The surface in question on vitellogenin-1 (vit-1), a yolk protein precursor from Caenorhabditis elegans, was a patch of β-strands bordered by loops. The strands displayed hydrophobic side chains among charged ones, and the loops were rich in acidic residues. The binder was an antibody Fv. All structures and changes in binding described here were computed, and none was measured.

Target sequence: SVCKVQKNQIRTFDDVLYNTPLTTCYSLIAKDCSEEPTFAVLSKKTEKNSEEMIIKVIRGEQEIVAQLQNEEIRVKVDGKKILSEDYSAHQIERLGESDIVIELPEGEVRFDGYTIKTQLPSYSRKNQLCGLCGNNDDESTNEFYTSDNTETKDIEEFHRSYLLKNEECE

Starting heavy and light chains: VH: EVQLVQSGAEVKKPGSSVKVSCKASGGIFSTYAISWVRQAPGQGLEWMGVIIPIFGKANYAQKFQGRVTITADESTSTAYMELSSLRSEDTAVYYCARGPSYRTTFDYWGQGTLVTVSS VL: NFMLTQPHSVSESPGKTVTISCTRSSGSIASNFVQWYQQRPGSAPTTVIYEDYQRPSGVPDRFSGSIDSSSNSASLTISGLKTEDEADYYCQSYDSSNHYWVFGGGTKLTVL

Predicted structure:
């Protein structure tokens, strides 16, 4: 299953397509919501009217932040910039100047500054995922569960429940 | 500006419990690591445990396993530390501190909360 | 599990230089970054050195950190001592094997 975030749209793990204009606040894209969480994927826009994103991946004890800078992906691990020759030590693969893959426990996240693709095995963690990418339950009719696990048909309520607002973003 | 503001001083009897709060402002509360560190009078710093709020699960120092519970409320940007079965040697100032992950330096500290355990 | 050992106290006159040691009991001091915190009486700790030898913004360059693999220790050096440097100093490092932070016992610096 693949969840794709691009151009203010999300295609969920359950193949539901909807518009969700991300903001300069981080939103939760996908998270392991089991009793033993292993990863979270978050994203925000670099600027209010940009399609360019910043991705944050929390993987176990590590924080990985990536964004384009001067047409090249810049990666920080635990707040420290790392060079591309060190990517493999952090389970990150560089596919091109602006394209990386970040390994997850049972999948991967591919990012190029404009598109986020979160890929998991087809039935991995069924009903144990949460976020804007949905729960991966293979049903398109009950696709929107808020962060408090309440089903909604209101896309704005759904999106708002995964938005991490603070004083420095909108 | 990042700030961590803790709840006020408490006086407790042995055998009871205490819950100290740590409200964060500035930055992204849900993705930072929030640690708790205590300091008994005249003694050094002792790490108690840590939580990353978005995961909701804490890790604890072995000494405190079973007596401490660290939680976080993302909606109020507040972390909590609850210590049970209090003893006189738990009298200390309790600090919250944060960093970008479990393995990074603490870049901001709360002001501290004095907990006094006396009969 | 490792311990970080610091001298209990050090003292020196204004204008002079002191070095505070932090010795790791097992495993290599170089395996994980070392931080140094300053704590004045009645105050929360503040970072004066992180990642072995980096200074946060606002910390004077007379504070420096170093690592000596042969003695398995880290050091905080404060040159040009001022009375305002009188405080407790703690080293700290991460135990990757056991997933927790270790603090040194602390050193009281007196500026006479």
């Amino acid at each position: 299953s693949v969840c794709k975030v691009q151009k203010n749209q999300i295609r969920t793990f359950d193949d539901v397509l909807y518009n969700t204009p991300l903001t300069t606040c981080y939103s939760l894209i996908a998270k392991d919501c089991s009793e033993e969480p292993t990863f979270a994927v978050l994203s925000k826009k670099t600027e209010k009217n940009s399609e360019e994103m910043i991705i944050k991946v929390i993987r176990g004890e590590q924080e990985i932040v990536a964004q384009l800078q001067n047409e090249e992906i810049r990666v920080k691990v635990d707040g420290k910039k790392i060079l591309s020759e060190d990517y493999s030590a952090h389970q990150i693969e560089r596919l091109g100047e602006s394209d990386i893959v970040i390994e997850l426990p049972e999948g991967e996240v591919r990012f190029d500054g404009y598109t986020i693709k979160t890929q998991l095995p087809s039935y991995s963690r069924k009903n144990q995922l949460c976020g804007l990418c949905g729960n991966n339950d293979d049903e398109s009719t009950n696709e929107f569960y808020t962060s408090d696990n309440t089903e909604t048909k209101d896309i704005e309520e759904f999106h708002r429940s995964y938005l991490l607002k603070n004083e420095e973003c909108e | 500006e990042v700030q961590l503001v803790q709840s006020g001083a408490e006086v407790k009897k042995p055998g009871s419990s205490v819950k100290v709060s740590c409200k964060a402002s500035g930055g992204i509360f849900s993705t930072y690591a929030i640690s708790w560190v205590r300091q008994a009078p005249g003694q050094g710093l002792e790490w108690m445990g840590v939580i990353i709020p978005i995961f909701g699960k804490a890790n604890y120092a072995q000494k405190f396993q079973g007596r401490v519970t660290i939680t976080a409320d993302e909606s109020t940007s507040t972390a909590y530390m609850e210590l049970s079965s209090l003893r006189s040697e738990d009298t200390a100032v309790y600090y919250c501190a944060r960093g970008p992950s479990y393995r990074t330096t603490f870049d901001y500290w709360g002001q501290g909360t004095l907990v006094t355990v006396s009969s | 599990n490792f311990m970080l050992t610091q001298p209990h106290s050090v003292s020196e006159s204004p204008g002079k230089t002191v070095t505070i040691s932090c010795t790791r009991s097992s495993g290599s001091i170089a395996s994980n970054f070392v931080q140094w915190y300053q704590q004045r009486p009645g105050s929360a700790p503040t970072t004066v050195i992180y990642e072995d030898y980096q200074r946060p913004s606002g910390v004077p360059d007379r504070f420096s950190g170093s690592i000596d693999s042969s003695s398995n220790s880290a050091s905080l050096t404060i040159s040009g001592l001022k009375t305002e440097d009188e405080a407790d100093y703690y080293c700290q490092s991460y135990d990757s094997s056991n997933h927790y932070w270790v603090f040194g016992g602390g050193t009281k610096l007196t500026v006479l």

Numbering runs sequentially along each chain. Antibody residues are marked heavy or light, and unmarked residues belong to the target. Each candidate was made from, and compared with, the best design so far, called the reference.

Consider first heavy P100→D, in CDR-H3. The proline had no assignable partners, because the starting antibody could not be placed reliably on the target. Predicted binding stayed just as poor. Exchanging a rigid ring for a carboxylate did not settle the pose, and the start remained the reference.

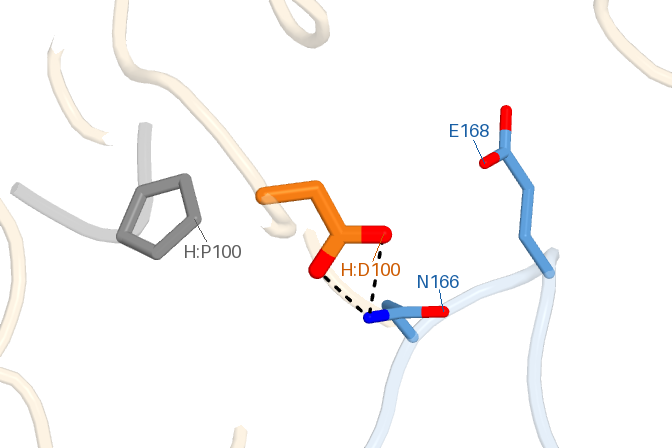
Heavy P100→D near target N166 and E168, with the old binder laid onto the new pose, the old side chain gray, the new one orange and target residues blue. Only one of the repeated predictions is pictured each time, with dashes for its possible hydrogen bonds; a bond that most other predictions lack is treated as absent in the text.

Heavy I28→T/S30→R/T31→N changed CDR-H1, again at residues with no known partners. The modelled hold was neither tighter nor looser. This more polar loop still found no definite seat, and the mutations were dropped.

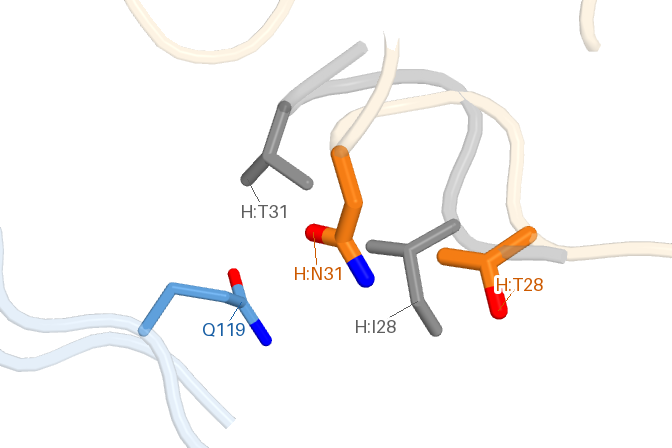
Heavy T31→N and I28→T near target Q119, with the old binder superposed.

Heavy S101→N replaced an unplaced CDR-H3 hydroxyl with an amide. Against the reference, the prediction was equally poor. There was still no trustworthy interface to interpret, and the serine stayed.

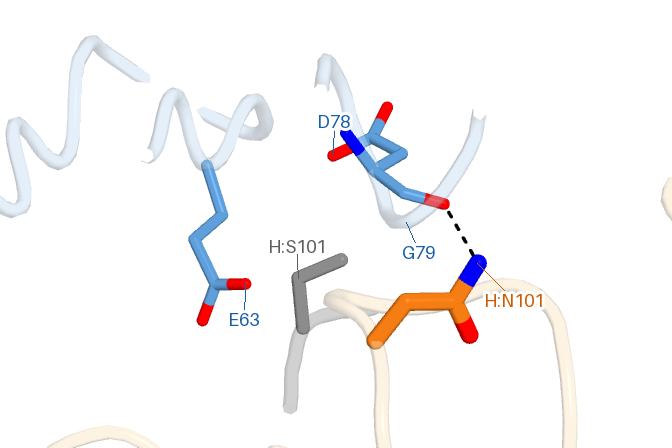
Heavy S101→N near target E63, D78 and G79, with the old binder superposed.

Heavy I28→T/A33→V altered two CDR-H1 residues that likewise lacked defined contacts. Predicted affinity showed a large gain, and this candidate became the reference. The antibody now had a definite pose, in which heavy T28 rested against L164 and heavy V33 made no lasting contact. The small threonine may have fitted that edge of the site, or the valine may have shaped the loop, but neither was tested alone.

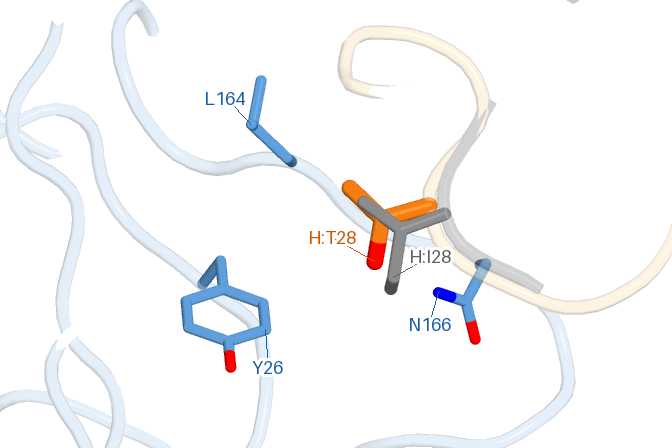
Heavy I28→T beside target Y26, L164 and N166.

Consider next heavy T31→S/V33→Y/V50→G. Heavy T31 lay against L42, K56 and I58 on the strands and hydrogen-bonded to K56, while neither valine engaged the target. Predicted binding worsened greatly, and the candidate was discarded. No reliable pose survived. Losing the threonine methyl could have weakened packing, and the large size changes at the valines could have disturbed the loops.

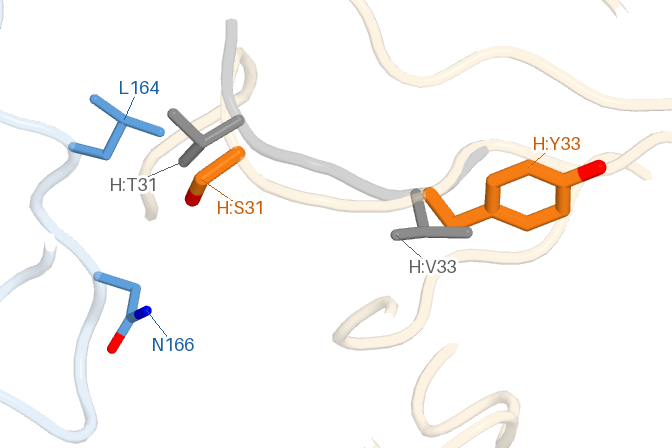
Heavy T31→S and V33→Y near target L164 and N166, with the old binder superposed.

In heavy V33→I/S101→N, the valine had been free of the target and the serine had grazed D78 and G79. The modelled hold was probably looser, so the reference stood. Heavy I33 just reached E61, and heavy N101 leaned on D78. These added contacts did not explain the apparent loss.

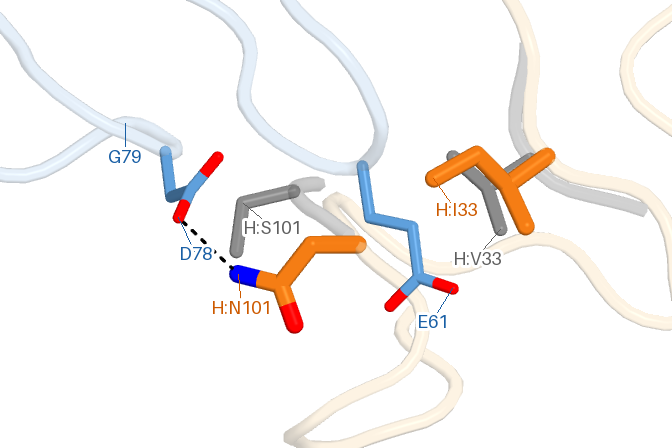
Heavy S101→N and V33→I beside target E61, D78 and G79.

Heavy T31→D/V33→T/K57→R replaced the threonine on the strands, the noncontacting valine and a CDR-H2 lysine that formed a salt bridge with E36. The prediction was about equivalent to the reference, which was retained. The pose shifted, with heavy D31 and T33 both clear of the target. Heavy R57 lost the salt bridge but lay along E36 and P37, hydrogen-bonding to the P37 backbone. Heavy I54 gained packing with I58, and heavy F55 with T38 and G60, while CDR-H1 gave up contacts with L164, N166 and E167. Gains in one loop plausibly offset losses in the other.

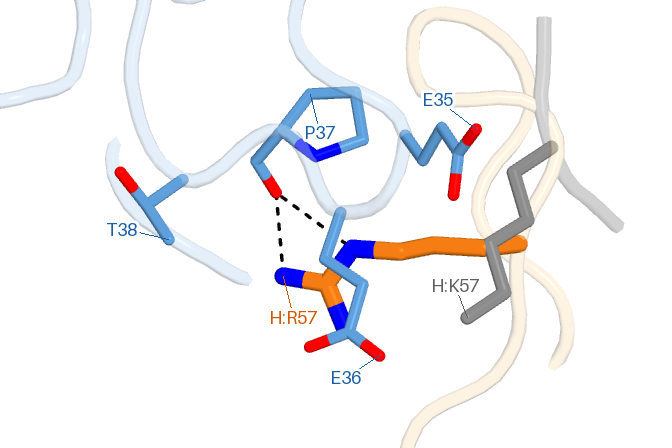
Heavy K57→R beside target E35, E36, P37 and T38.

Heavy T31→D/V33→A came with light H99→K, changing the same threonine and valine along with a CDR-L3 histidine that hydrogen-bonded to E61. Predicted affinity was roughly level, and nothing was carried forward. This time heavy D31 formed a salt bridge with K56 and touched L164, light K99 lay against E61, and heavy A33 had no partner. Backbone hydrogen bonds from heavy G26 to E167 and from heavy G27 to N166 disappeared, while heavy T28 bonded to N166 and the heavy F55 backbone to K31. It looked like another even exchange.

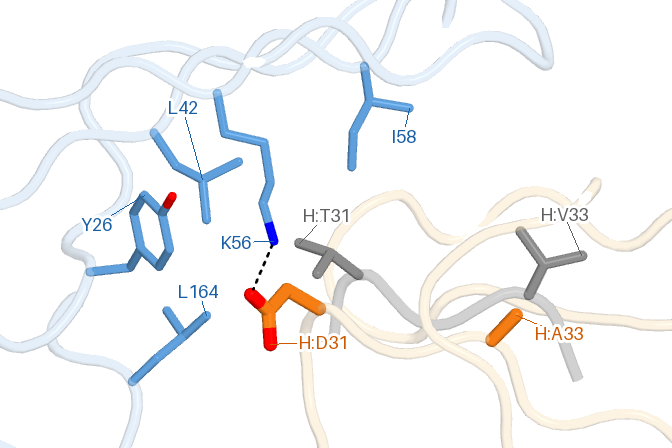
Heavy T31→D and V33→A with target Y26, L42, K56, I58 and L164.

Take heavy Y102→S/R103→N, where both CDR-H3 residues had brushed D78 and the arginine also Q62. Binding was predicted to worsen, and the pair was rejected. Heavy S102 hydrogen-bonded to the D78 backbone, and heavy N103 to D78 and the E61 backbone. Elsewhere, however, heavy K57 lost its salt bridge with E36, and heavy T31 left I58. Those losses, or the removal of a positive charge near acidic loops, may have outweighed the new bonds.

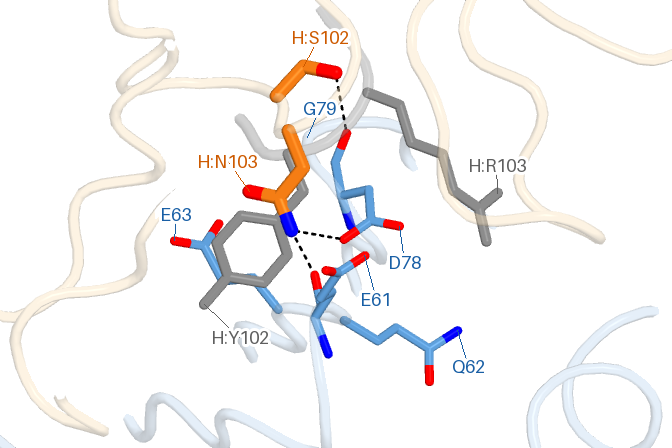
Heavy R103→N and Y102→S near target E61, Q62 and D78, with the old binder superposed.

Heavy S101→N was then combined with light N32→D/F33→Y. The serine had skimmed D78 and G79, and neither CDR-L1 residue had a steady partner. The modelled hold was tighter, and all three mutations entered the reference. Heavy N101 packed against D78 and hydrogen-bonded to its backbone, light Y33 just reached K80, and light D32 stayed out of contact. Since the asparagine had not helped in earlier settings, the light-chain mutations probably contributed, perhaps by offering K80 a more polar, more negative neighbourhood.

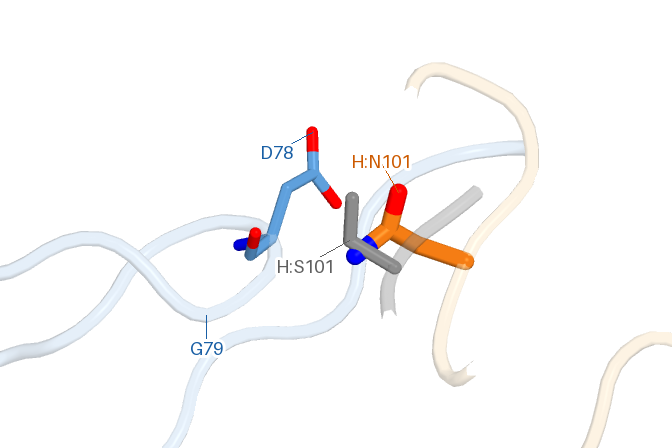
Heavy S101→N beside target D78 and G79.

Heavy S30→R, with light D32→N/Y33→F, replaced a serine seated against L164 and undid both light-chain mutations, of which only the tyrosine had touched the target. The prediction was far worse than for the reference, which was kept. The pose became indeterminate. Because the restored light-chain residues had supported a definite pose before, suspicion fell on the arginine, a long, charged group beside a leucine, although its effect was not isolated.

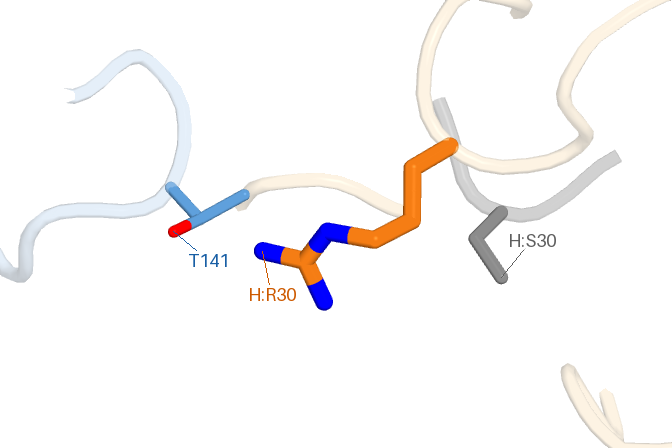
Heavy S30→R near target T141, with the old binder superposed.

Light Y53→N changed a CDR-L2 residue with no persistent contact. Predicted affinity was about unchanged, and the tyrosine was kept. The asparagine also stayed off the target, and contacts elsewhere were reshuffled, with heavy N101 gaining E63 and heavy Y102 leaving E61. This position seemed to matter little.

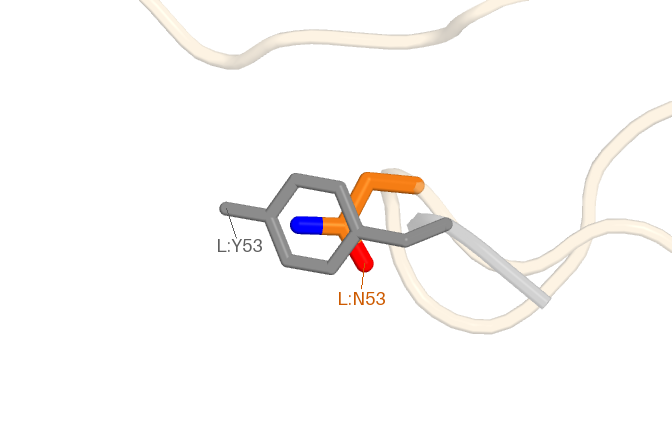
Light Y53→N, with no target residue close enough to draw.

Consider heavy I52→R with light S96→R. The CDR-H2 isoleucine had made glancing contact with G60, and the CDR-L3 serine had no regular partner. Predicted binding was left much as it was, so neither mutation was adopted. Heavy R52 lay against I58 and hydrogen-bonded to the E61 backbone, while light R96 found nothing to hold. The contacts did not reveal why this extra reach brought no benefit.

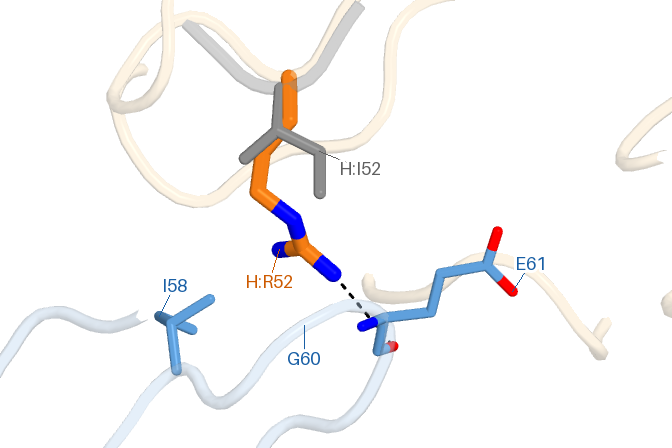
Heavy I52→R beside target I58, G60 and E61.

Heavy I52→Y put an aromatic ring in place of the same isoleucine near G60. The modelled hold was looser, and the reference stood. The tyrosine reached I58 and heavy F55 gained K31 and A40, but heavy S30 left L164, and heavy T31 lost its packing with L42 and I58. The stiff ring was probably accommodated at the expense of CDR-H1.

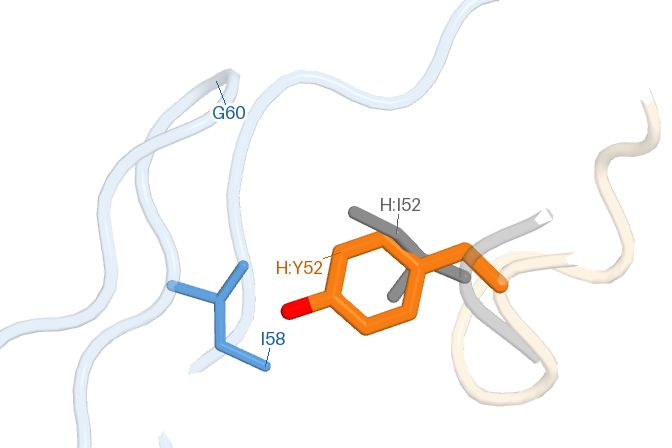
Heavy I52→Y beside target I58 and G60.

Heavy I52→R/G99→S again replaced that isoleucine, now together with a noncontacting CDR-H3 glycine. Predicted affinity rose, and this candidate became the reference. Heavy R52 packed against I58, as the flexible hydrocarbon stem of an arginine can, while heavy S99 stayed off the target. The serine may have steadied CDR-H3, or light R96 may earlier have masked a benefit from heavy R52. The contacts could not distinguish these readings.

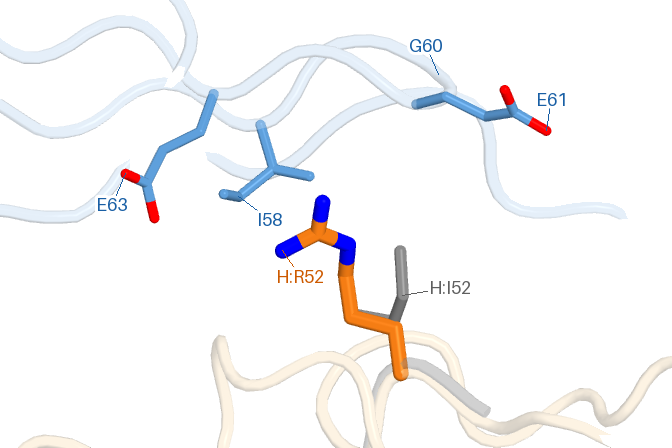
Heavy I52→R with target I58, G60, E61 and E63.

Take heavy T31→I/K57→R/T105→A. Heavy T31 still sat on L42, K56 and I58, heavy K57 paired with E36, and heavy T105 had no partner. Binding was predicted to worsen, and the set was dropped. Heavy I31 kept its packing with K56 and I58 but lost L42 and the hydrogen bond to K56. Heavy R57 touched E36 without a salt bridge, heavy A105 remained clear, and the CDR-H1 backbone bonds to N166 and E167 vanished. Similar losses had been tolerated before, so perhaps too little was gained in return here.

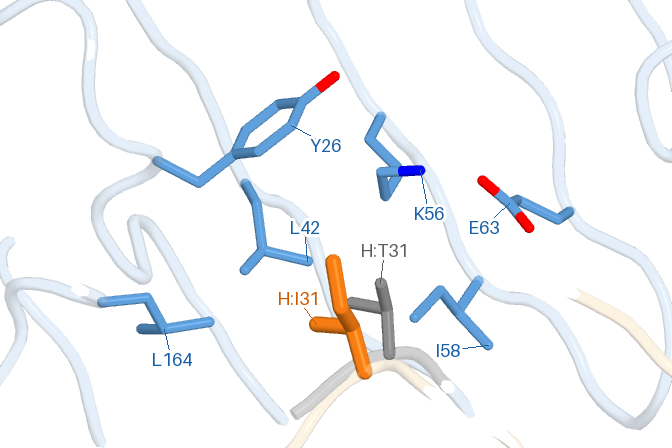
Heavy T31→I among target L42, K56, I58 and L164.

Heavy T28→Y/T31→L replaced the threonine resting on L164 and the one on L42, K56 and I58. The modelled hold was far tighter, and both mutations entered the reference. Heavy Y28 packed against Y26, L164 and N166 and hydrogen-bonded to the Y26 backbone. Heavy L31 spanned L42, K56 and L164, and heavy F55 gained K31 and A40. Hydrogen bonds to K56, K80, N166 and E167 were lost, which suggested that burying more nonpolar surface more than repaid them. The credit belonged to the pair, since neither was tried alone.

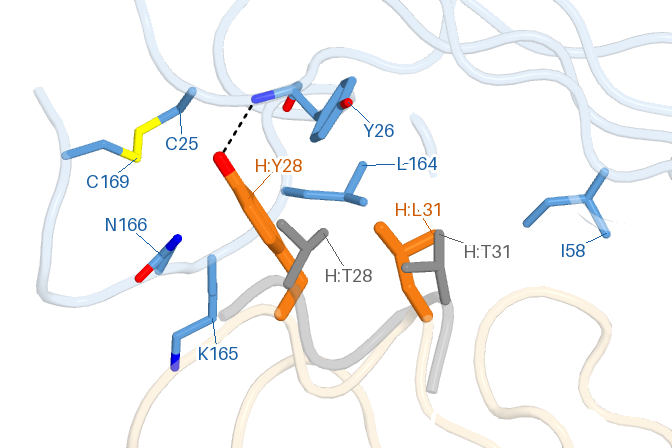
Heavy T28→Y and T31→L with target Y26, I58, L164 and N166.

Heavy F55→M exchanged a ring lying across K31, P37, F39, A40 and I58 for a flexible thioether. The prediction was about equivalent to the reference, and the phenylalanine stayed. The methionine covered P37, T38, F39 and I58, so this patch seemed to accept either large hydrophobic side chain. Elsewhere heavy Y28 gained C169 and heavy I54 gained L164, but light Y33 left K80 and heavy E1 approached the like-charged E168.

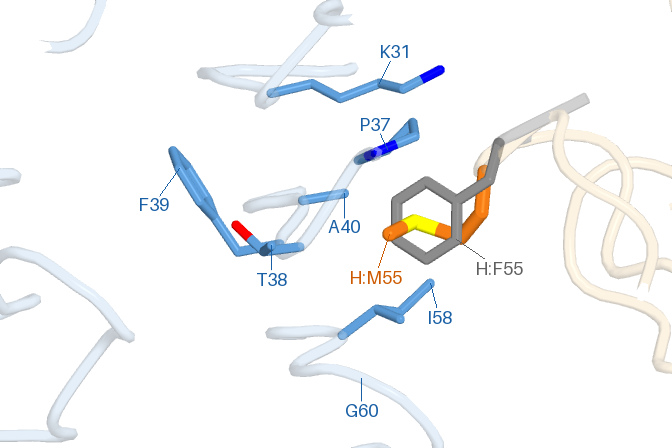
Heavy F55→M among target K31, P37, T38, F39, A40 and I58.

The best design overall was therefore the candidate that introduced heavy Y28 and L31. Relative to the start, it carried heavy I28→Y/T31→L/A33→V/I52→R/G99→S/S101→N and light N32→D/F33→Y. It was predicted to bind far better, through a confidently modelled interface.

Final heavy and light chains: VH: EVQLVQSGAEVKKPGSSVKVSCKASGGYFSLYVISWVRQAPGQGLEWMGVIRPIFGKANYAQKFQGRVTITADESTSTAYMELSSLRSEDTAVYYCARSPNYRTTFDYWGQGTLVTVSS VL: NFMLTQPHSVSESPGKTVTISCTRSSGSIASDYVQWYQQRPGSAPTTVIYEDYQRPSGVPDRFSGSIDSSSNSASLTISGLKTEDEADYYCQSYDSSNHYWVFGGGTKLTVL

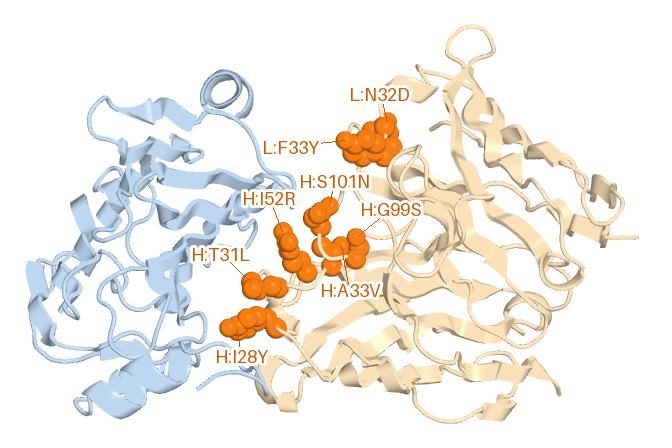
The whole final complex, with the target pale blue, the binder pale orange and side chains that differ from the start as orange spheres.

The predictions favored a binder that covered the strands and neighbouring L164 with large, mostly nonpolar heavy-chain side chains. In CDR-H1 that meant tyrosine at heavy 28 together with leucine at heavy 31, with a small serine kept at heavy 30. In CDR-H2 it meant heavy I54 on L42, phenylalanine or methionine at heavy 55, and heavy R52 on I58, accompanied by heavy S99 in CDR-H3.

Around that core, the favored design met the loops with polar and oppositely charged partners. Heavy K57 paired with E36, heavy R103 with E61 and light E51 with K80, which also touched light Y33. Heavy N101 bonded to the D78 backbone, and light Y94 and H99 to E61. The predictions argued against tyrosine at heavy 52 and against shortening heavy Y102 and R103 together. They also disfavored combinations that put arginine at heavy 30, tyrosine at heavy 33 with glycine at heavy 50, or isoleucine at heavy 31 with arginine at heavy 57. Extra hydrogen bonds were no assurance of better predicted binding, especially when CDR-H1 gave up its packing on the strands.